The binder studied here, a 71-residue minibinder, covered a patch of a Chitiniphilus thioesterase formed by β-strands, a short stretch of helix and the surrounding loops. All structures were computer models, and all effects on binding were predicted from them rather than measured.

Target sequence: MPRIKIEPPAHVEYSVTLQVRASDLNYGGHLANHALLTLLQEARLGWLASHGLSETGADGHPGIILGDLAVCFASEAFLGEQLAIDVGVAEYTRVAVALRYAVREVATARLVATASTSCVFFDYHSRKVVPVPQSLKSTQSSGTSAASR

Starting binder: FPELPPRGLLILIRNGGDVEKLRRYVEKAIEDNFSVIVELIPPPPEHVRLLERHGFRQVSETIYVRERPPR

Folding the sequences together gives this model.
Amino acid sequence: MPRIKIEPPAHVEYSVTLQVRASDLNYGGHLANHALLTLLQEARLGWLASHGLSETGADGHPGIILGDLAVCFASEAFLGEQLAIDVGVAEYTRVAVALRYAVREVATARLVATASTSCVFFDYHSRKVVPVPQSLKSTQSSGTSAASR
Amino acid sequence: FPELPPRGLLILIRNGGDVEKLRRYVEKAIEDNFSVIVELIPPPPEHVRLLERHGFRQVSETIYVRERPPR
């Protein structure tokens, strides 16, 4: 177990299962580092979509600019393995959300990776940073509001 | 992307990011004996100087690597 800590999400808000495919492999026959990043993007897009949002935005909703991304690789994944990717919110600021990810192989629960991203809300039409959509904050506040101890 | 060993840390700074956040991750990863890869898009000078001070080498226009020392 690595000592550096990118914690799994404390509260899982969204989960998706994606299979490791042949095009995801490196020369050594296991999931390539860049392919893992693509799988994380798929999970992030799914989380956004579950709130009616997208990366590029649409009428009435902002998009995002992806800021920092950090990944801690814990173990390798192999062709045909099913990976459960859990997504949760670590923090909201006025204009951004910090997401946490945990990637586990389904059959064994083996931790493959943890990750974090920062996503800044951005209106591509006006080209301005905008506040976090209120609909995201409403979902987050249902029992875990900032007013809790 | 250059491949890291199975136990590695990948950090991507796409929009100039907070250099103090990068410092904390890099220093902790080194302390924990990870090999580290950082991608900077674009590569801001202060972030580059931080990486170079910690023994990273540049392997492309945007990618810096520090492999953990051999035992």
């Amino acid at each position: 177990m690595p000592r550096i800590k990118i914690e799994p999400p404390a509260h899982v808000e969204y989960s998706v299962t994606l299979q490791v495919r042949a095009s995801d492999l490196n020369y050594g026959g296991h999931l390539a580092n860049h392919a893992l990043l693509t799988l994380l993007q798929e999970a992030r897009l799914g989380w956004l979509a579950s709130h009616g949002l997208s990366e590029t935005g649409a009428d009435g909703h902002p998009g995002i600019i992806l800021g920092d991304l950090a990944v801690c690789f814990a173990s390798e994944a192999f062709l045909g393995e099913q990976l459960a990717i859990d997504v949760g919110v670590a923090e909201y600021t006025r204009v951004a959300v910090a997401l946490r990810y945990a990637v586990r192989e389904v059959a064994t629960a083996r931790l493959v990776a943890t990750a974090s991203t920062s996503c800044v809300f951005f209106d591509y039409h006006s080209r301005k940073v905008v506040p976090v959509p209120q609909s995201l904050k409403s979902t987050q506040s249902s029992g875990t509001s900032a007013a809790s101890r | 992307f250059p491949e890291l060993p199975p136990r590695g840390l990948l950090i991507l700074i796409r929009n100039g990011g907070d250099v103090e956040k990068l410092r904390r991750y890099v220093e902790k990863a080194i302390e924990d004996n990870f090999s580290v890869i950082v991608e900077l898009i674009p590569p801001p000078p202060e972030h580059v100087r931080l990486l170079e001070r910690h023994g990273f080498r540049q392997v492309s226009e945007t990618i810096y690597v520090r492999e953990r020392p051999p035992r």

Edits refer to the binder, and each variant was made from the running best, initially the starting design.

## Variant 1: E3M/Y25H

The edits replaced the binder's loop residue Glu3 and first-helix residue Tyr25. Neither had assignable contacts, since the starting design could not be placed reliably on the target. The variant's predicted grip was looser than before. Its placement was equally uncertain, leaving no structural explanation.

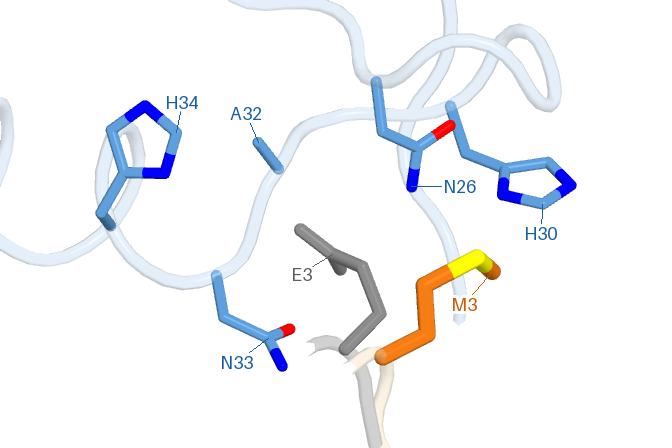
E3M near target Asn26, Ala32 and Asn33, with the old side chain gray, the new one orange and target residues blue. Each close-up shows one of several predicted models, with close polar atoms joined by dashes; the discussion ignores those that don't recur across predictions.

## Variant 2: E3R/I11P

This variant reversed the charge at binder position 3 and replaced Ile11 in the first strand, again without known contacts. The edits compromised predicted affinity, and no dependable binding mode emerged. Proline lacks the amide hydrogen used in strand pairing, which may have contributed.

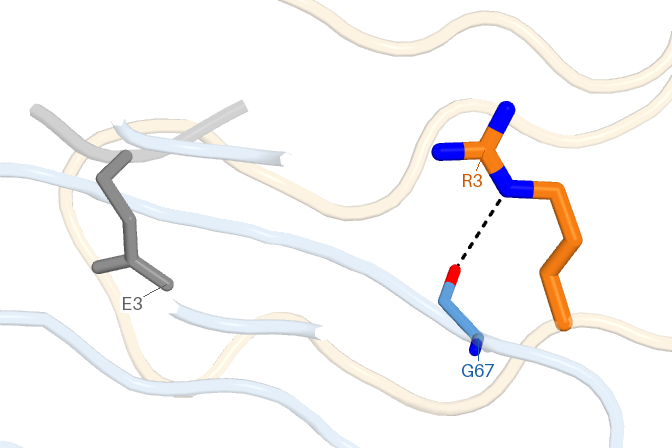
E3R near target Gly67, with the old binder superposed on the new pose.

## Variant 3: I11L/L12F

Binder Ile11 and Leu12, first-strand neighbors with no established partners, were changed together. The variant was predicted to bind far more tightly and became the running best. Leu11 rested against target Ala70, while Phe12 packed against target Leu69 and formed a backbone hydrogen bond with it. This suggested pairing between binder and target strands, supported by hydrophobic side chains, although neither edit could be credited separately.

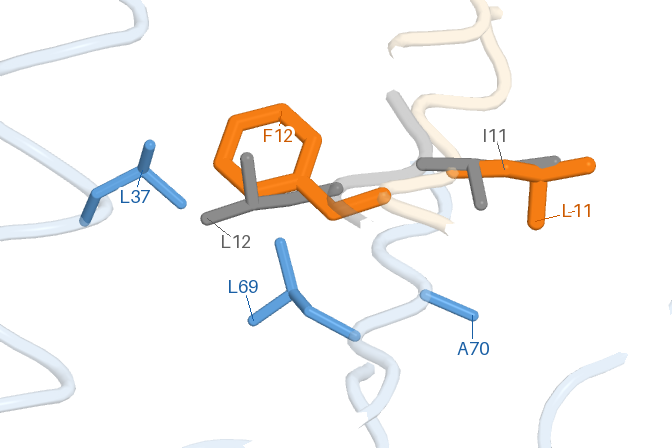
I11L/L12F beside target Leu37, Leu69 and Ala70.

## Variant 4: F1M/R14V/K28A

Binder Phe1 had no persistent contact, loop residue Arg14 touched target Gly67 and made a backbone hydrogen bond to Asp68, and helical Lys28 lay against target Ile4. The binding prediction was a gain, and all three edits were carried forward.

Met1 reached target His34, Ala28 touched Arg3 and Ile4, and Val14 only grazed Gly67 and Asp68. Binder Glu3 also engaged target Ala32 and Asn33, although some contacts with Phe73 and Ile4 disappeared. The small alanine perhaps let the helix settle against the target's N-terminus.

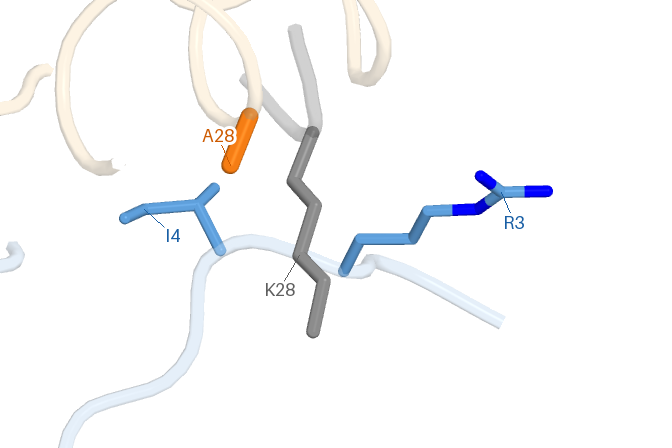
K28A beside target Arg3 and Ile4.

## Variant 5: L11I/D32Y

Binder Leu11 now packed against target Leu37 and Phe73 and paired with the Val71 backbone. Helical Asp32 touched target Pro2, Arg3 and Ile4, hydrogen-bonding to the backbone of the latter two. Compared with the running best, the edits were predicted to reduce affinity sharply. The binder no longer docked reliably, possibly because a bulky tyrosine could not reproduce the carboxylate's hydrogen bonds, though L11I may have shared responsibility.

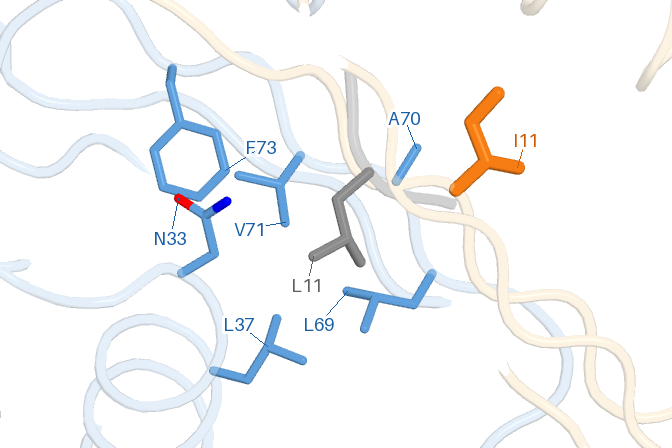
L11I near target Leu37, Val71 and Phe73.

## Variant 6: P2I/I13V

Binder Pro2 brushed target Asn33, while strand residue Ile13 packed against target Leu69 and paired with its backbone. Following these edits, the modelled complex showed improved binding and became the running best.

Both new residues kept their predecessors' contacts. Elsewhere, binder Leu9 gained target Asn33, and the Asn15 and Gly17 backbones bonded to target Asp68, while contacts with Gly67, Leu69 and Cys72 were lost. A small adjustment of the strand may explain the gain.

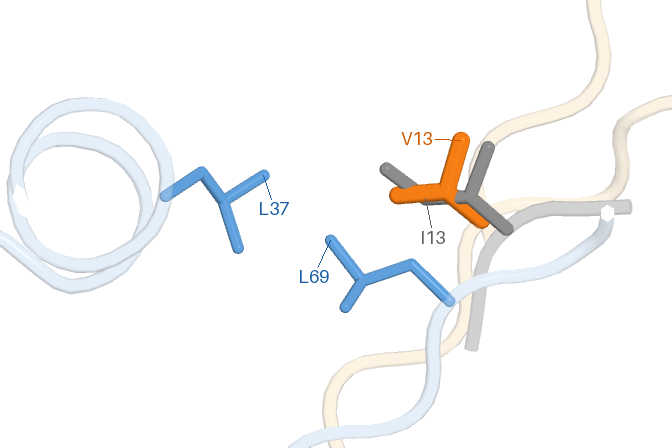
I13V beside target Leu37 and Leu69.

## Variant 7: R7H/F12V/V14A

Binder Phe12 covered target Asp68 and Ala70, whereas loop residue Arg7 only skimmed Phe73 and Ala74, and Val14 skimmed Asp68. The variant's computed grip was much looser. His7 remained peripheral, Val12 and Ala14 formed backbone bonds with target Leu69 and Gly67 respectively, and binder Gly17 released Asp68. The added backbone bonds may not have compensated for losing the broad aromatic ring.

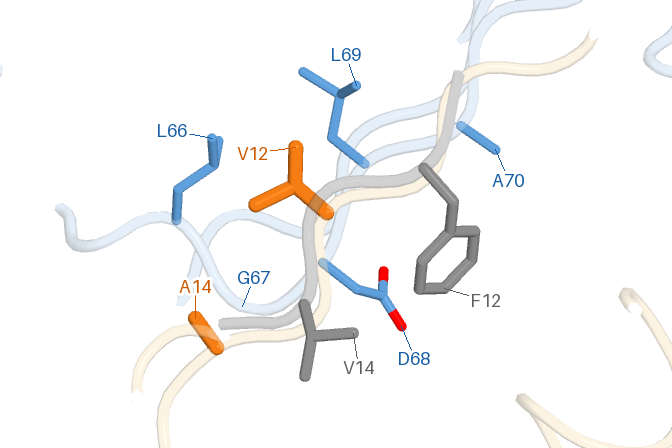
F12V/V14A along target Gly67, Asp68, Leu69 and Ala70.

## Variant 8: P6S/L11I/V13I

Binder Pro6 sat against target Phe73, Ser75 and Glu76, Leu11 against His34, Leu37 and Phe73, and Val13 against Leu69. The edits lowered predicted affinity. Ser6 hydrogen-bonded to Glu76 and Ile13 kept Leu69, but Ile11 exchanged His34 and Leu37 for Asn33, and the binder's Asn15 and Gly17 lost their bonds to Asp68. Strand pairing survived, so poorer side-chain fit was a plausible cause.

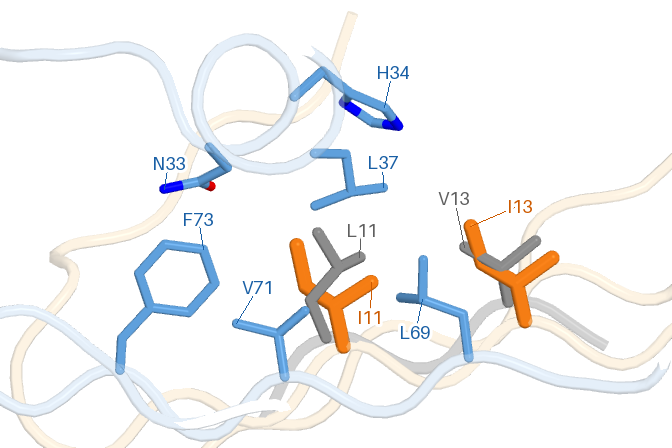
L11I/V13I near target His34, Leu37, Leu69 and Phe73.

## Variant 9: L10K/E31Q

Binder strand residue Leu10 packed against target Ile4, and helical Glu31 formed a salt bridge with target Arg3. The variant was expected to bind far less tightly than the running best. Its position on the target became uncertain. Placing a charge beside hydrophobic Ile4 and neutralizing the partner of Arg3 could each have been responsible.

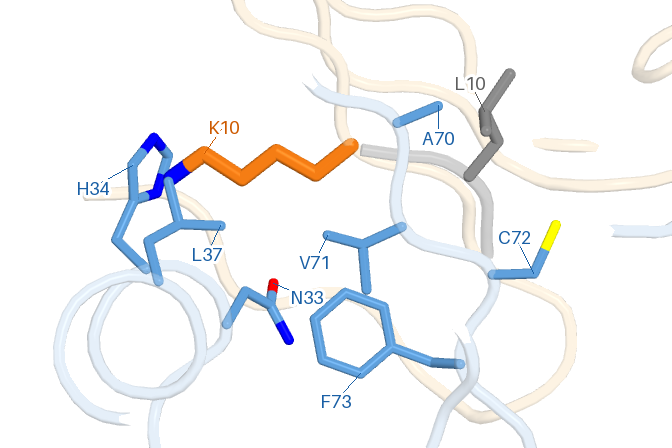
L10K near target Val71, Cys72 and Phe73, with the variant superposed on the earlier pose.

## Variant 10: R7M/A29L

Binder Arg7 lay at the fringe of target Phe73 and Ala74, while helical Ala29 touched target Ile4. The binding prediction was a large loss, and the model gave no trustworthy placement. Because Arg7 made so little contact, crowding by the larger Leu29 seemed the likelier cause.

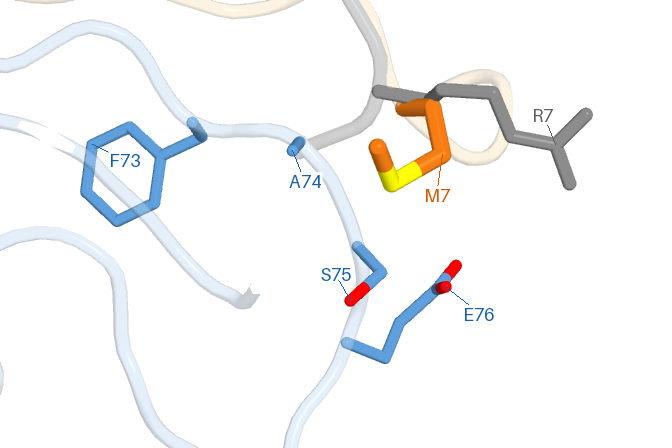
R7M near target Phe73 and Ala74, with the variant superposed on the earlier pose.

## Variant 11: E3P/L10I/K21V

Binder Glu3 touched target Ala32 and hydrogen-bonded to Asn26 and the Asn33 backbone. Leu10 touched target Ile4, and helical Lys21 formed a salt bridge with target Asp68. Relative to the running best, the edits were predicted to reduce affinity greatly.

Ile10 retained Ile4, but Pro3 made no lasting contact and Val21 scarcely reached Asp68. Binder Met1, Leu4 and Pro6 also lost contacts. Removing polar anchors from both ends of the site probably outweighed the preserved packing.

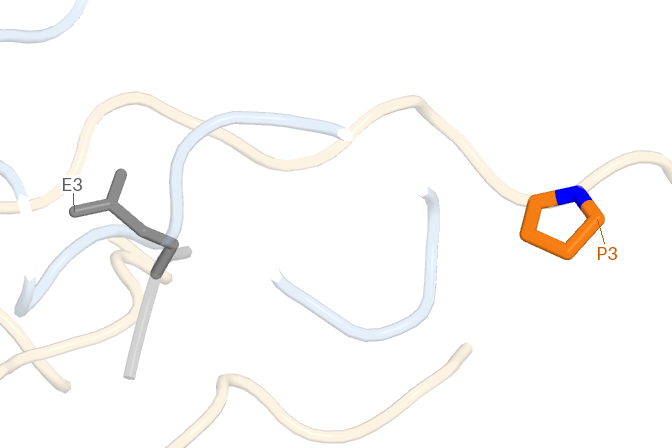
E3P, with the old binder superposed on the new pose and no target residue close enough to draw.

## Variant 12: P6S/I37Q

Binder Pro6 contacted target Phe73, Ser75 and Glu76, while Ile37, in the second strand, grazed Asn33 and His34. Following the edits, the complex showed severely impaired binding in the model. Ser6 kept Phe73 and bonded to Asn33, Gln37 made no stable contact, and binder Met1 and Glu3 lost His34 and Asn26 respectively. Serine may have loosened the loop, or glutamine may have disturbed the binder's own hydrophobic packing.

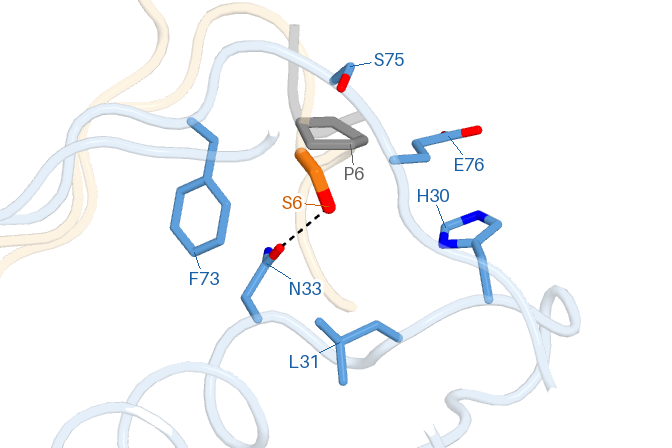
P6S near target Asn33, Phe73, Ser75 and Glu76.

## Variant 13: L11Y/G17R

Binder Leu11 touched target His34, Leu37 and Phe73, and the backbone of loop residue Gly17 bonded to target Asp68. The predicted grip was about as tight as before, and the running best was retained. Tyr11 preserved the Leu37 and Phe73 packing and the Val71 backbone bond, trading His34 for Asn33. Arg17 made no steady contact, but binder Gly16 took over the bond to Asp68. Both sites apparently accommodated the changes.

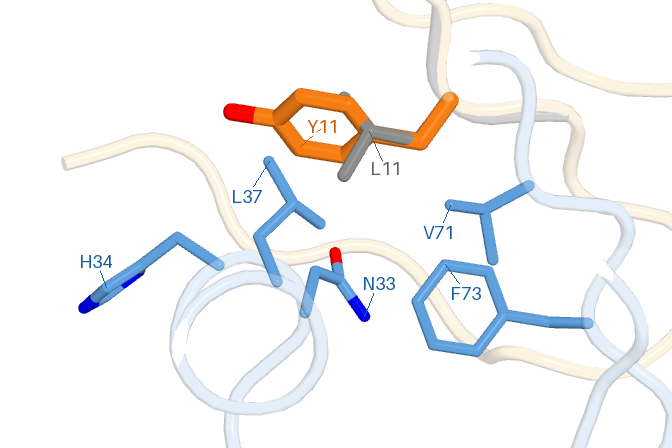
L11Y among target Asn33, His34, Leu37, Val71 and Phe73.

## Variant 14: L9Y/A29F

Binder strand residue Leu9 packed against target Asn33 and Phe73 and paired with the Phe73 backbone, while Ala29 faced target Ile4. The edits heavily compromised predicted affinity, leaving no reliable docking. As with A29L, enlarging position 29 may have obstructed the target's N-terminus, although Tyr9 could also have fitted poorly.

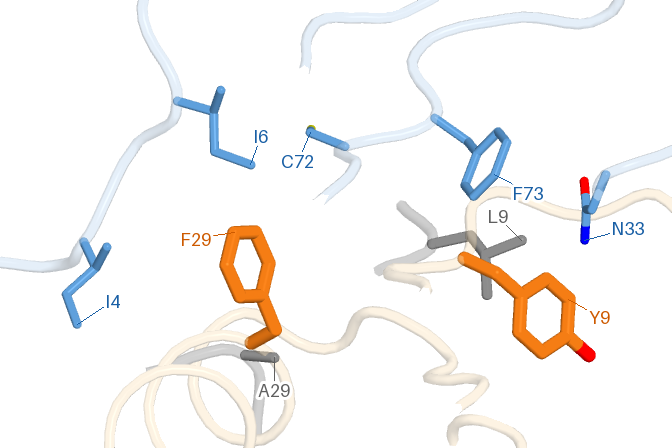
L9Y/A29F near target Ile4, Asn33 and Phe73.

## Variant 15: L9I/I63F

Binder Leu9 spanned target Asn33 and Phe73, and Ile63, in the fourth strand, lightly touched His34. The variant was predicted to bind much less tightly than the running best. Ile9 held Phe73 but lost Asn33, Phe63 had no consistent partner, and binder Met1, Leu4 and Pro6 lost contacts. Isoleucine's branching near the backbone, or the bulk of Phe63, may have displaced the binder's N-terminal loop.

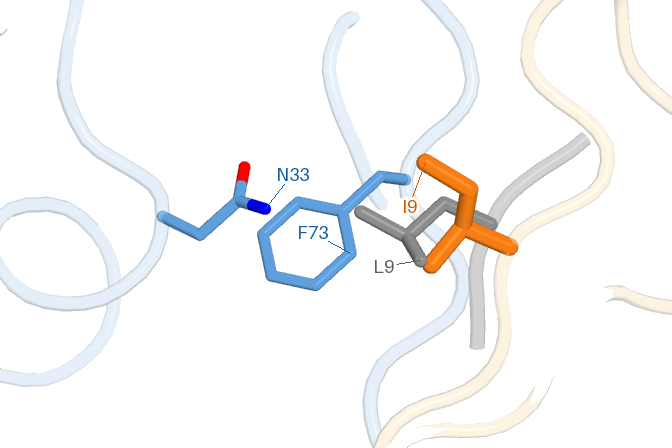
L9I beside target Asn33 and Phe73.

## Variant 16: P6Y/V14R

Binder Pro6 nestled against target Phe73, Ser75 and Glu76, while Val14 had only marginal contact with Asp68. The computed effect on binding was a large loss. Arg14 regained its earlier contacts with Gly67 and Asp68, but Tyr6 touched only Ser75. Binder Arg7 and Gly8 paired with target Phe73 in place of Leu9, suggesting that the larger ring had rearranged the entry to the strand.

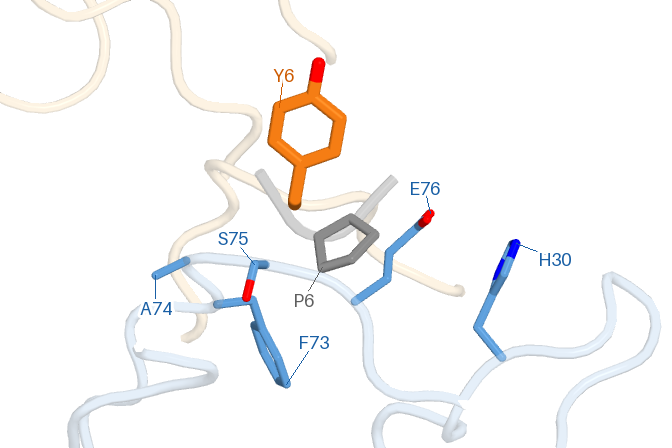
P6Y near target Phe73, Ser75 and Glu76.

## The resulting design

The best design overall was variant 6, carrying F1M/P2I/I11L/L12F/I13V/R14V/K28A. It had a confidently modelled interface and was predicted to bind far better than the start.

Final sequence: MIELPPRGLLLFVVNGGDVEKLRRYVEAAIEDNFSVIVELIPPPPEHVRLLERHGFRQVSETIYVRERPPR

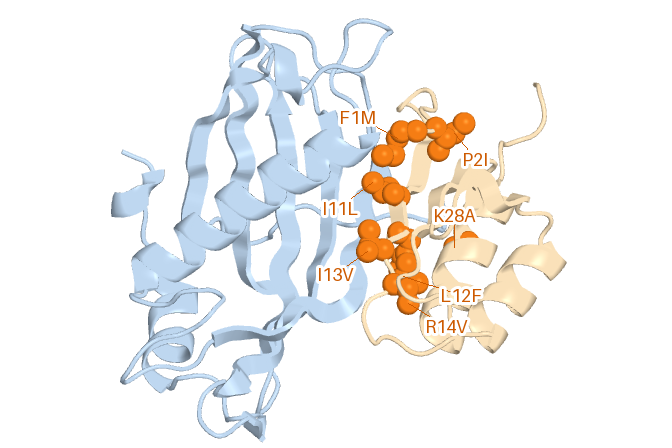
The final complex, with the target pale blue, the binder pale orange and side chains differing from the start as orange spheres.

## What the target favored

The predictions favored a binder strand whose positions 9, 11 and 13 paired with the backbone of target Phe73, Val71 and Leu69. Its side chains were hydrophobic: leucine at 9 and 10, leucine or tyrosine at 11, phenylalanine at 12 over Asp68 and Ala70, and valine at 13.

At the target's N-terminus, they favored small binder residues at 28 and 29, with Tyr25 and Phe34 also packing against Ile4, and acidic residues at 31 and 32 to engage Arg3 and the nearby backbone. Binder Glu3 anchored one end of the site at target Asn26 and Asn33, assisted by Pro6 against Phe73. Binder Lys21 and the Asn15–Gly17 loop held target Asp68 at the other.

The changes to avoid were bulk at binder position 29, replacement of Pro6 or Leu9, isoleucine or proline at 11, a smaller residue at 12, charge at 10, and removal of the charged anchors. Because every variant combined edits, these preferences remained inferences about predicted binding.